A nanobody against an N-acetyltransferase

The target was an N-acetyltransferase from Alphaproteobacteria.

Target sequence: MSDLTLHDDGRQLTTDVEGHELVIRYDWQSDDVMRVDFVGVPSALGGRGLGTKLVGKLVEKARAENFKLVPICGFARTQIDRHPDWKDVLA

Starting nanobody, numbered sequentially along the chain: EVQLVESGGGVVQPGGSLRLSCAASGFNIEEHTMYWYRQAAGIERELIAYILSTTRTYYVDSVKGRFTISRDNSENTMYLQMNSLRAEDTGLYYCARPGDSDSYYTPNYGEGFHWGQGTLVTVSS

Here is the predicted structure of the unmutated complex.
Amino acid sequence: MSDLTLHDDGRQLTTDVEGHELVIRYDWQSDDVMRVDFVGVPSALGGRGLGTKLVGKLVEKARAENFKLVPICGFARTQIDRHPDWKDVLA
Amino acid sequence: EVQLVESGGGVVQPGGSLRLSCAASGFNIEEHTMYWYRQAAGIERELIAYILSTTRTYYVDSVKGRFTISRDNSENTMYLQMNSLRAEDTGLYYCARPGDSDSYYTPNYGEGFHWGQGTLVTVSS
Repeated sequence: MSDLTLHDDGRQLTTDVEGHELVIRYDWQSDDVMRVDFVGVPSALGGRGLGTKLVGKLVEKARAENFKLVPICGFARTQIDRHPDWKDVLA
Repeated sequence: EVQLVESGGGVVQPGGSLRLSCAASGFNIEEHTMYWYRQAAGIERELIAYILSTTRTYYVDSVKGRFTISRDNSENTMYLQMNSLRAEDTGLYYCARPGDSDSYYTPNYGEGFHWGQGTLVTVSS
């Protein structure tokens, strides 16, 4: 039932899962390039693939809104590296 | 000497309209993401909208369709057109710009931004 809808608070993209907040901290580098600084999944939700799903939702957002990602965050970079079909969103 | 000065707040009835202005100095607004936040009494500041360019804007769901963010680069001024105002829109409205030194390794919510002083919007029945 977990549909990870990303909400933007101006500094982070957030979603709620079972009362816990998952986050992607970002910074717009230009109109079409978003730097991804941090991906956070609370330890209570660890080991369930939610971090990968969160990055996947960001990839979908980047495609839908026509921007590219610079994943400074090591987790985000690793997830995109492991998913060759996501490489189109890399700046 | 980054400065942001909000104006245009006031008292309006529900359903009314206001246009807020954010006059910027010390930088060119077209070179930065520009934001509107609001703060009701006893509540944290909440994002309303931001603008990177005429083709990239964002609105939170509670204001979509009612508020429009825009900017006039020749006047170095950002605007928030607020229509169909509701009592829950009452609050202090701030414009903001990202800081140059915010660190992704040590995030500090709010510390990196340059803020204006705020302009008060009161929607009273």

Every structure and binding effect described here was predicted by computation, not measured.

The first design made the change Y104G in the binder's CDR3, where Tyr104 rested against target Ile72. The modelled interface deteriorated, and the nanobody could not be placed reliably. Glycine removed the side chain and may also have made the loop too flexible.

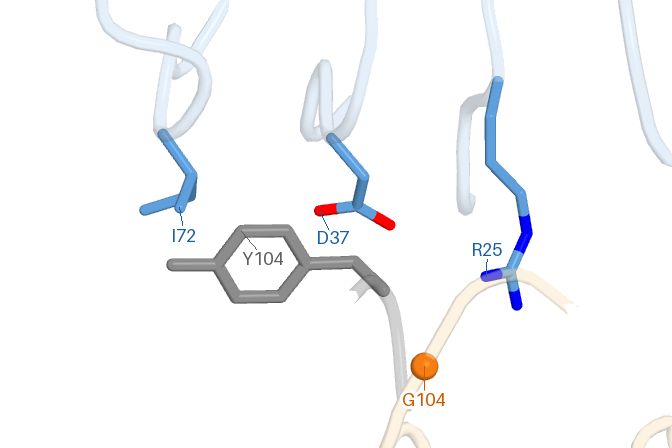
Y104G near target Arg25, Asp37 and Ile72, with the old side chain gray, the new one orange and target residues blue. In every panel, a dashed line is a polar contact in that particular model; the text counts only contacts that most of the models share.

In CDR1, Y35R replaced a tyrosine that lay against target Gly10 and hydrogen-bonded to its backbone. This was predicted to impair binding severely, and no dependable pose emerged. A flexible, charged arginine was probably a poor substitute for a flat ring against the glycine backbone.

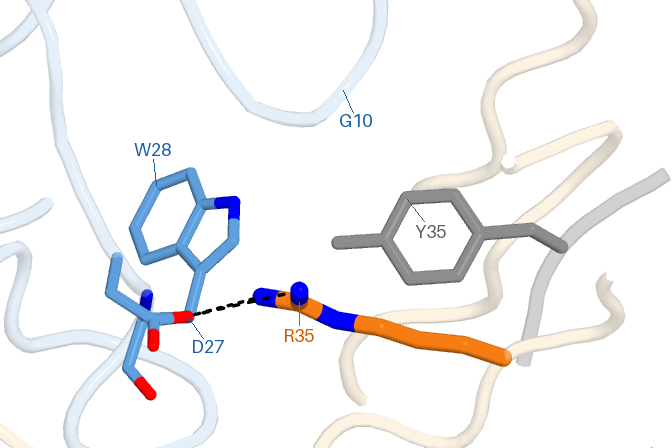
Y35R with target Gly10, Asp27 and Trp28.

S53R and T54K came together in CDR2, where Ser53 hydrogen-bonded to target Asp31 and Thr54 had no lasting contact. The modelled interface improved, and this design became the current lead. In a shifted pose, binder Arg53, Lys54 and Arg56 all bonded to Asp31 through their backbones. Binder Tyr50 took over target Gly10 from Tyr35, while binder Tyr37 lost its bond to target Asp9. Added positive charge may have suited the acidic surface, but neither change could be credited alone.

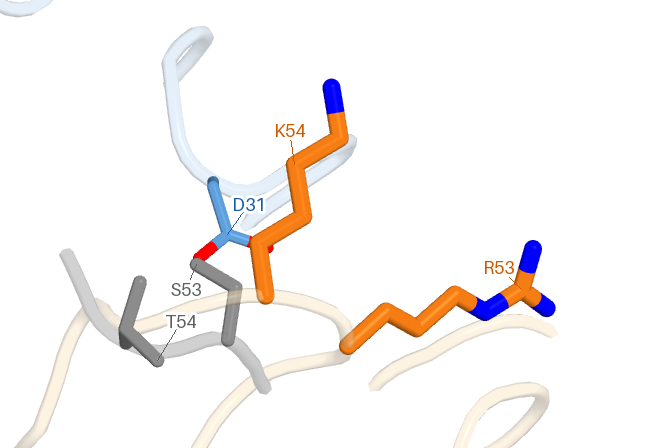
S53R and T54K beside target Asp31, with the old binder laid onto the new pose.

R56I altered a CDR2 arginine that touched target Trp28, Asp31 and Phe67 and bonded to the backbones of Asp31, Glu65 and Asn66. The modelled interface deteriorated sharply, leaving no trustworthy pose. Isoleucine presumably lacked the reach and hydrogen-bond donors to hold this network together.

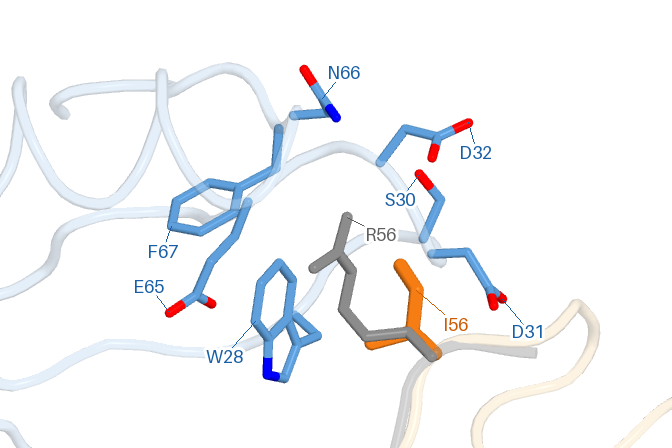
R56I laid onto the earlier pose, near target Trp28, Asp31, Glu65, Asn66 and Phe67.

Tyr50 of CDR2, changed next by Y50I, lay against target Gly10 and Trp28 and hydrogen-bonded to both. The change was predicted to impair binding greatly. The nanobody's placement became uncertain, plausibly because isoleucine offered neither a broad ring nor a hydroxyl.

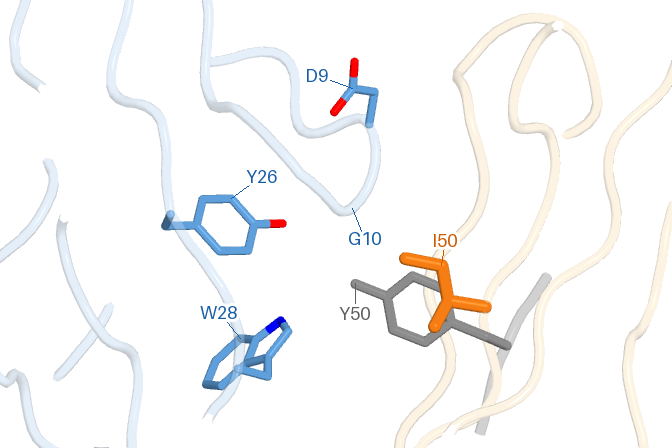
Y50I with target Asp9, Gly10, Tyr26 and Trp28.

Y58F removed the hydroxyl from a CDR2 tyrosine that covered target Asp8, Asp9 and Gly10 and bonded to their backbones. The modelled interface improved, and the change was kept. Phe58 retained the packing without the hydrogen bonds, suggesting that those bonds had not repaid the cost of stripping water from the hydroxyl.

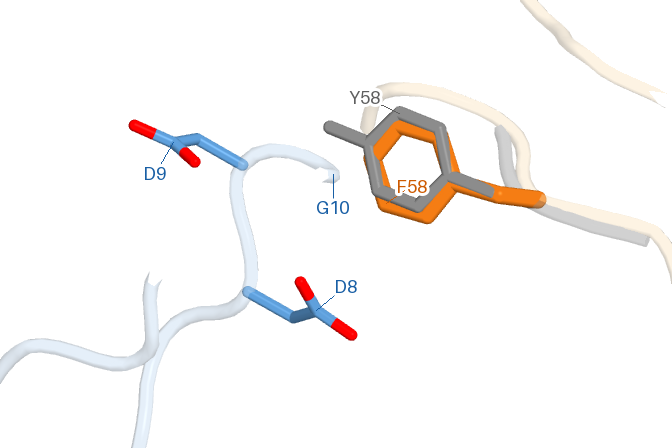
Y58F beside target Asp8, Asp9 and Gly10.

The next design combined K54G with Y104G. Binder Lys54 leaned on target Asp31 and bonded to it through its own backbone, while Tyr104 now only grazed target Asp27, Trp28 and Arg35. The pair was predicted to impair binding. Gly54 kept the bond but lost the packing, and Gly104 just brushed Asp27. Either glycine could have loosened its loop, although Y104G had already been unfavorable alone.

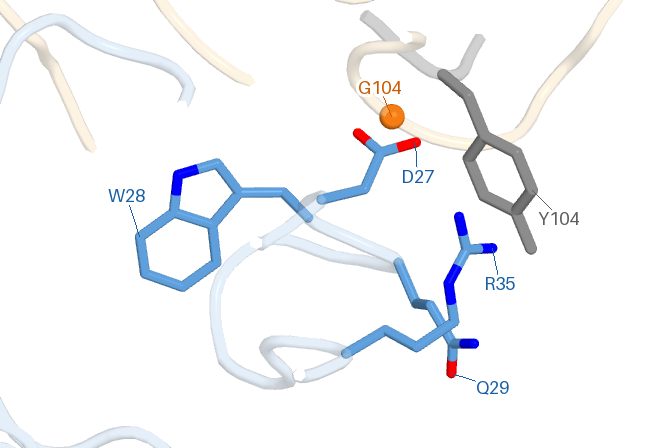
Y104G with target Asp27, Trp28, Gln29 and Arg35.

L52W was paired with Y109N. Leu52 of CDR2 sat against target Trp28 and Asp31, and Tyr109 of CDR3 against target Arg11. The modelled interface deteriorated badly, with no reliable arrangement of the partners. Tryptophan may have crowded the leucine's site, but the two effects could not be separated.

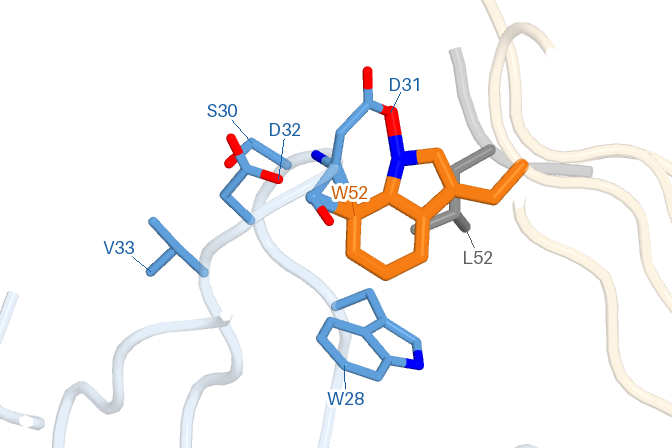
L52W among target Trp28, Ser30, Asp31, Asp32 and Val33.

Y109L alone then replaced the tyrosine that lay on target Arg11. It was predicted to improve binding and joined the current lead. Leu109 only skimmed target Asp9, but binder Tyr105 gained a hydrogen bond to target Asp31, and the backbone of binder Thr106 gained one to target Asp27. The benefit may therefore have been indirect, with leucine letting CDR3 settle differently.

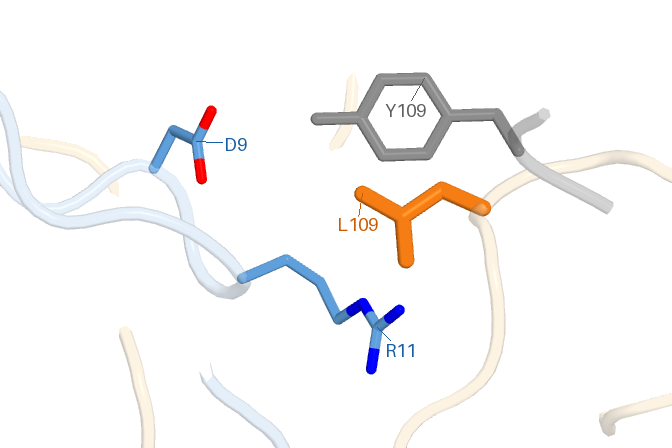
Y109L near target Asp9 and Arg11.

T55G removed the side chain of a CDR2 threonine whose backbone bonded to target Asp31. The modelled interface deteriorated. That bond survived, yet binder Tyr105 lost its contacts with target Trp28, Ser30 and Asp31. The local contacts did not explain this, though a looser CDR2 might have disturbed CDR3.

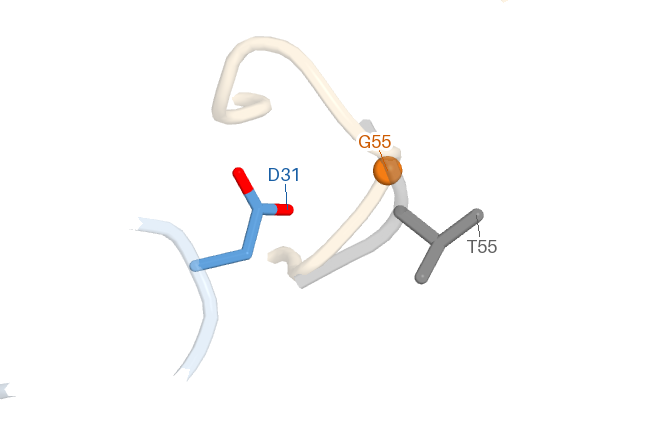
T55G beside target Asp31.

K54S and T106N were tried together. Binder Lys54 contacted target Asp31, while Thr106 of CDR3 touched target Trp28 and used its backbone to bond to Arg11 and Asp27. The combination was predicted to impair binding heavily. Ser54 kept its contacts and added a hydrogen bond to Asp31, but Asn106 scarcely reached the target, and binder Tyr105 came away from target Trp28, Gln29 and Ser30. This hinted at a disturbed CDR3, although neither change was tested separately.

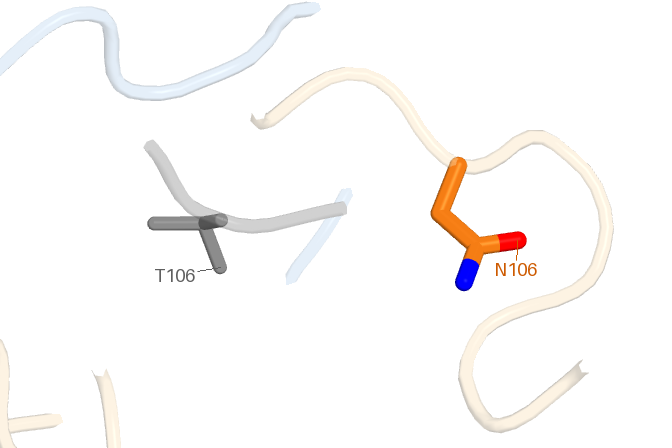
T106N with the old binder laid onto the new pose and no target residue near enough to draw.

L52Y placed a tyrosine where binder Leu52 met target Trp28 and Asp31. The modelled interface deteriorated severely, and no convincing pose was found. Taken with the earlier tryptophan design, this suggested a space that fitted leucine but not a large aromatic ring.

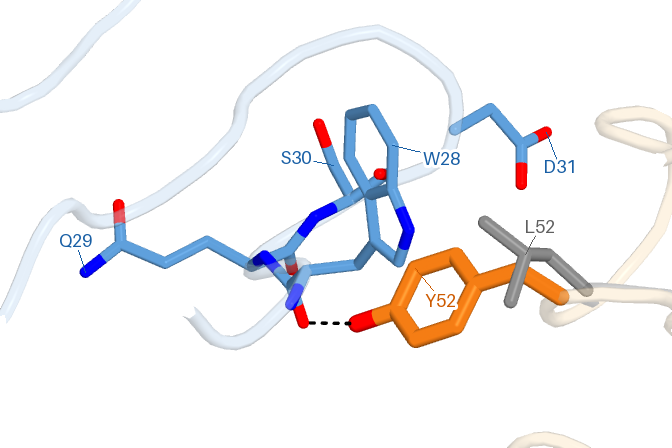
L52Y with target Trp28, Gln29, Ser30 and Asp31.

R56A shortened binder Arg56, which by now had added a salt bridge with target Asp32 to its earlier contacts. The change was predicted to impair binding greatly, and the pose was left in doubt. As with isoleucine, the likely cause was the loss of a long, charged side chain able to hold several partners at once.

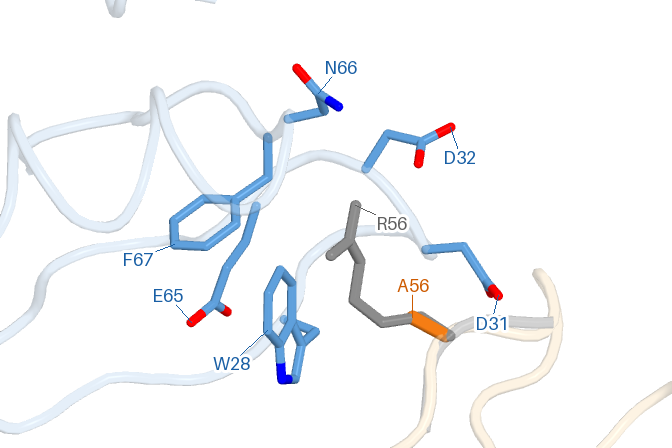
R56A laid onto the earlier pose, near target Trp28, Asp31, Asp32, Glu65, Asn66 and Phe67.

R53G changed a CDR2 arginine whose only steady contact ran from its backbone to target Asp31. The modelled interface deteriorated sharply, with no secure placement. Since glycine could in principle make the same bond, the contacts did not explain the result. Lost charge or added flexibility might have been responsible.

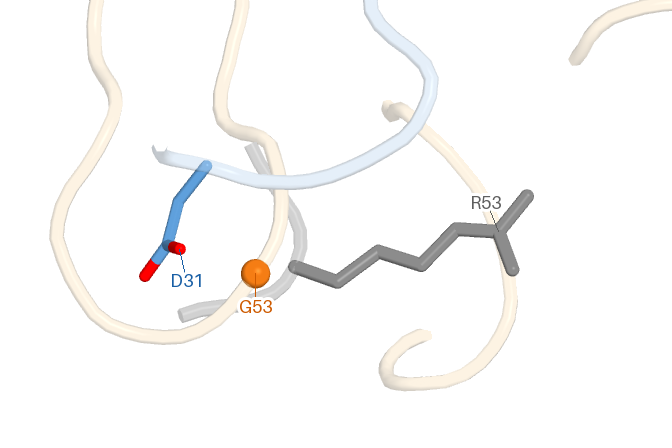
R53G beside target Asp31.

At the base of CDR3, P98R replaced a proline that had no consistent contact with the target. The modelled interface improved, making this design the current lead. Arg98 formed a salt bridge with target Asp27, bonded to the backbone of Tyr26 and lay against Arg11 and Asp27. The pose shifted, restoring the bonds from binder Tyr35 and Tyr37 to target Gly10 and Asp9, while binder Tyr50 and Phe58 gave up some contact with that loop. Reaching an acidic strand residue from an idle position probably supplied much of the gain.

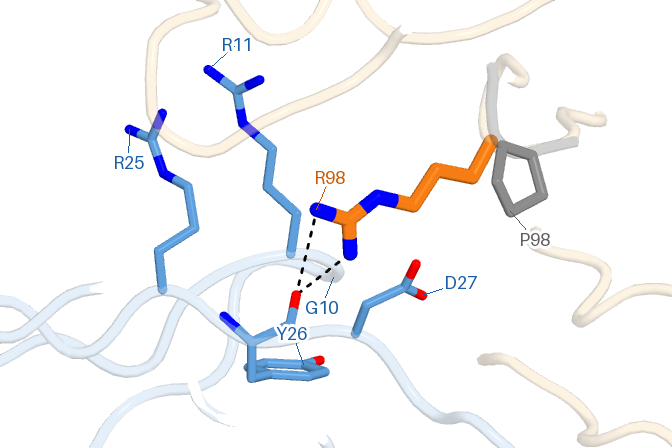
P98R with target Gly10, Arg11, Arg25, Tyr26 and Asp27, the old binder laid onto the new pose.

D102R reversed the charge of a CDR3 aspartate that formed a salt bridge with target Arg11. It was predicted to impair binding. Arg102 found no stable partner, and the pose shifted so that binder Tyr50 and Phe58 regained their loop contacts at the expense of Tyr35 and Tyr37. Trading an attraction for a possible repulsion was the likely reason.

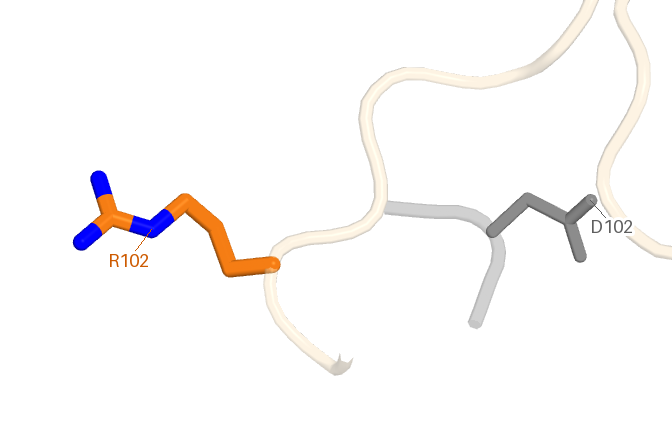
D102R with the old binder laid onto the new pose and no target residue within drawing range.

Y104Q revisited binder Tyr104, which now rested on target Arg25, Asp37 and Phe38 and bonded to Arg25 through its own backbone. Predicted binding was essentially unchanged, and the current lead stayed. Gln104 kept only the contact with Phe38. The ring thus seemed dispensable, and the earlier penalty for glycine may have reflected flexibility.

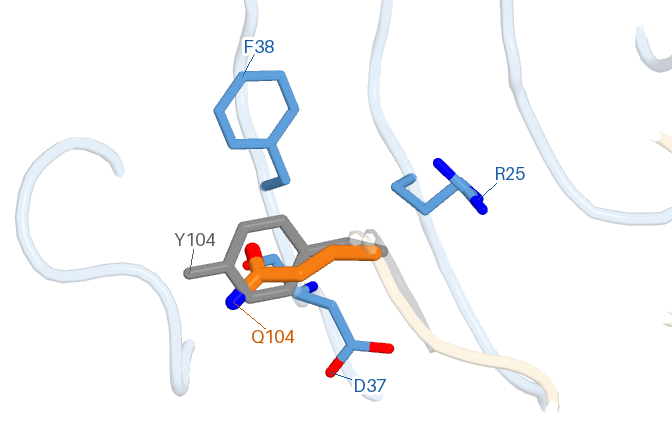
Y104Q with target Arg25, Asp37 and Phe38.

The best design overall carried S53R, T54K, Y58F, P98R and Y109L. Its interface was modelled with confidence, and it was predicted to bind far better than the starting nanobody.

Final sequence: EVQLVESGGGVVQPGGSLRLSCAASGFNIEEHTMYWYRQAAGIERELIAYILRKTRTFYVDSVKGRFTISRDNSENTMYLQMNSLRAEDTGLYYCARRGDSDSYYTPNLGEGFHWGQGTLVTVSS

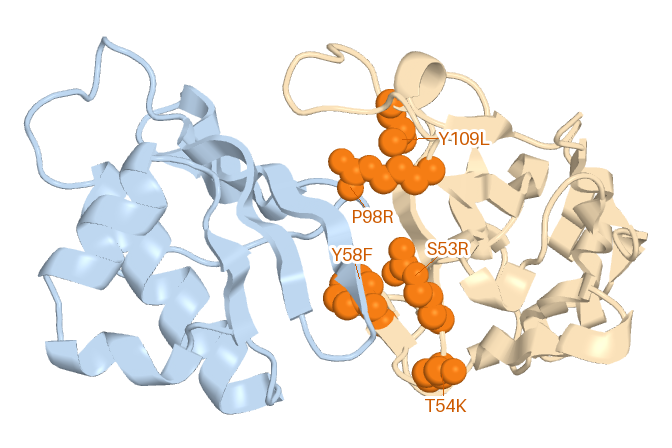
The final complex, with the target pale blue, the binder pale orange and side chains that differ from the start as orange spheres.

For this target, the predictions favored a binder anchored by CDR2 around target Trp28 and Asp31. The backbone of binder residues 53 to 56 gripped Asp31, with arginine and lysine favored as a pair at 53 and 54. Binder position 56 called for a far-reaching arginine, 50 for a tyrosine and 52 for a compact leucine. Against the target's Asp8 to Gly10 loop, the binder did best with tyrosine at 35 and phenylalanine at 58. In CDR3, the predictions favored complementary charges, Arg98 for target Asp27 and Asp102 for target Arg11, along with leucine at 109, while 104 accepted tyrosine or glutamine. They disfavored large rings at binder position 52, short nonpolar residues at 56, isoleucine at 50, arginine at 35 or 102, and glycine at 53, 55 or 104, even where a residue met the target only through its backbone.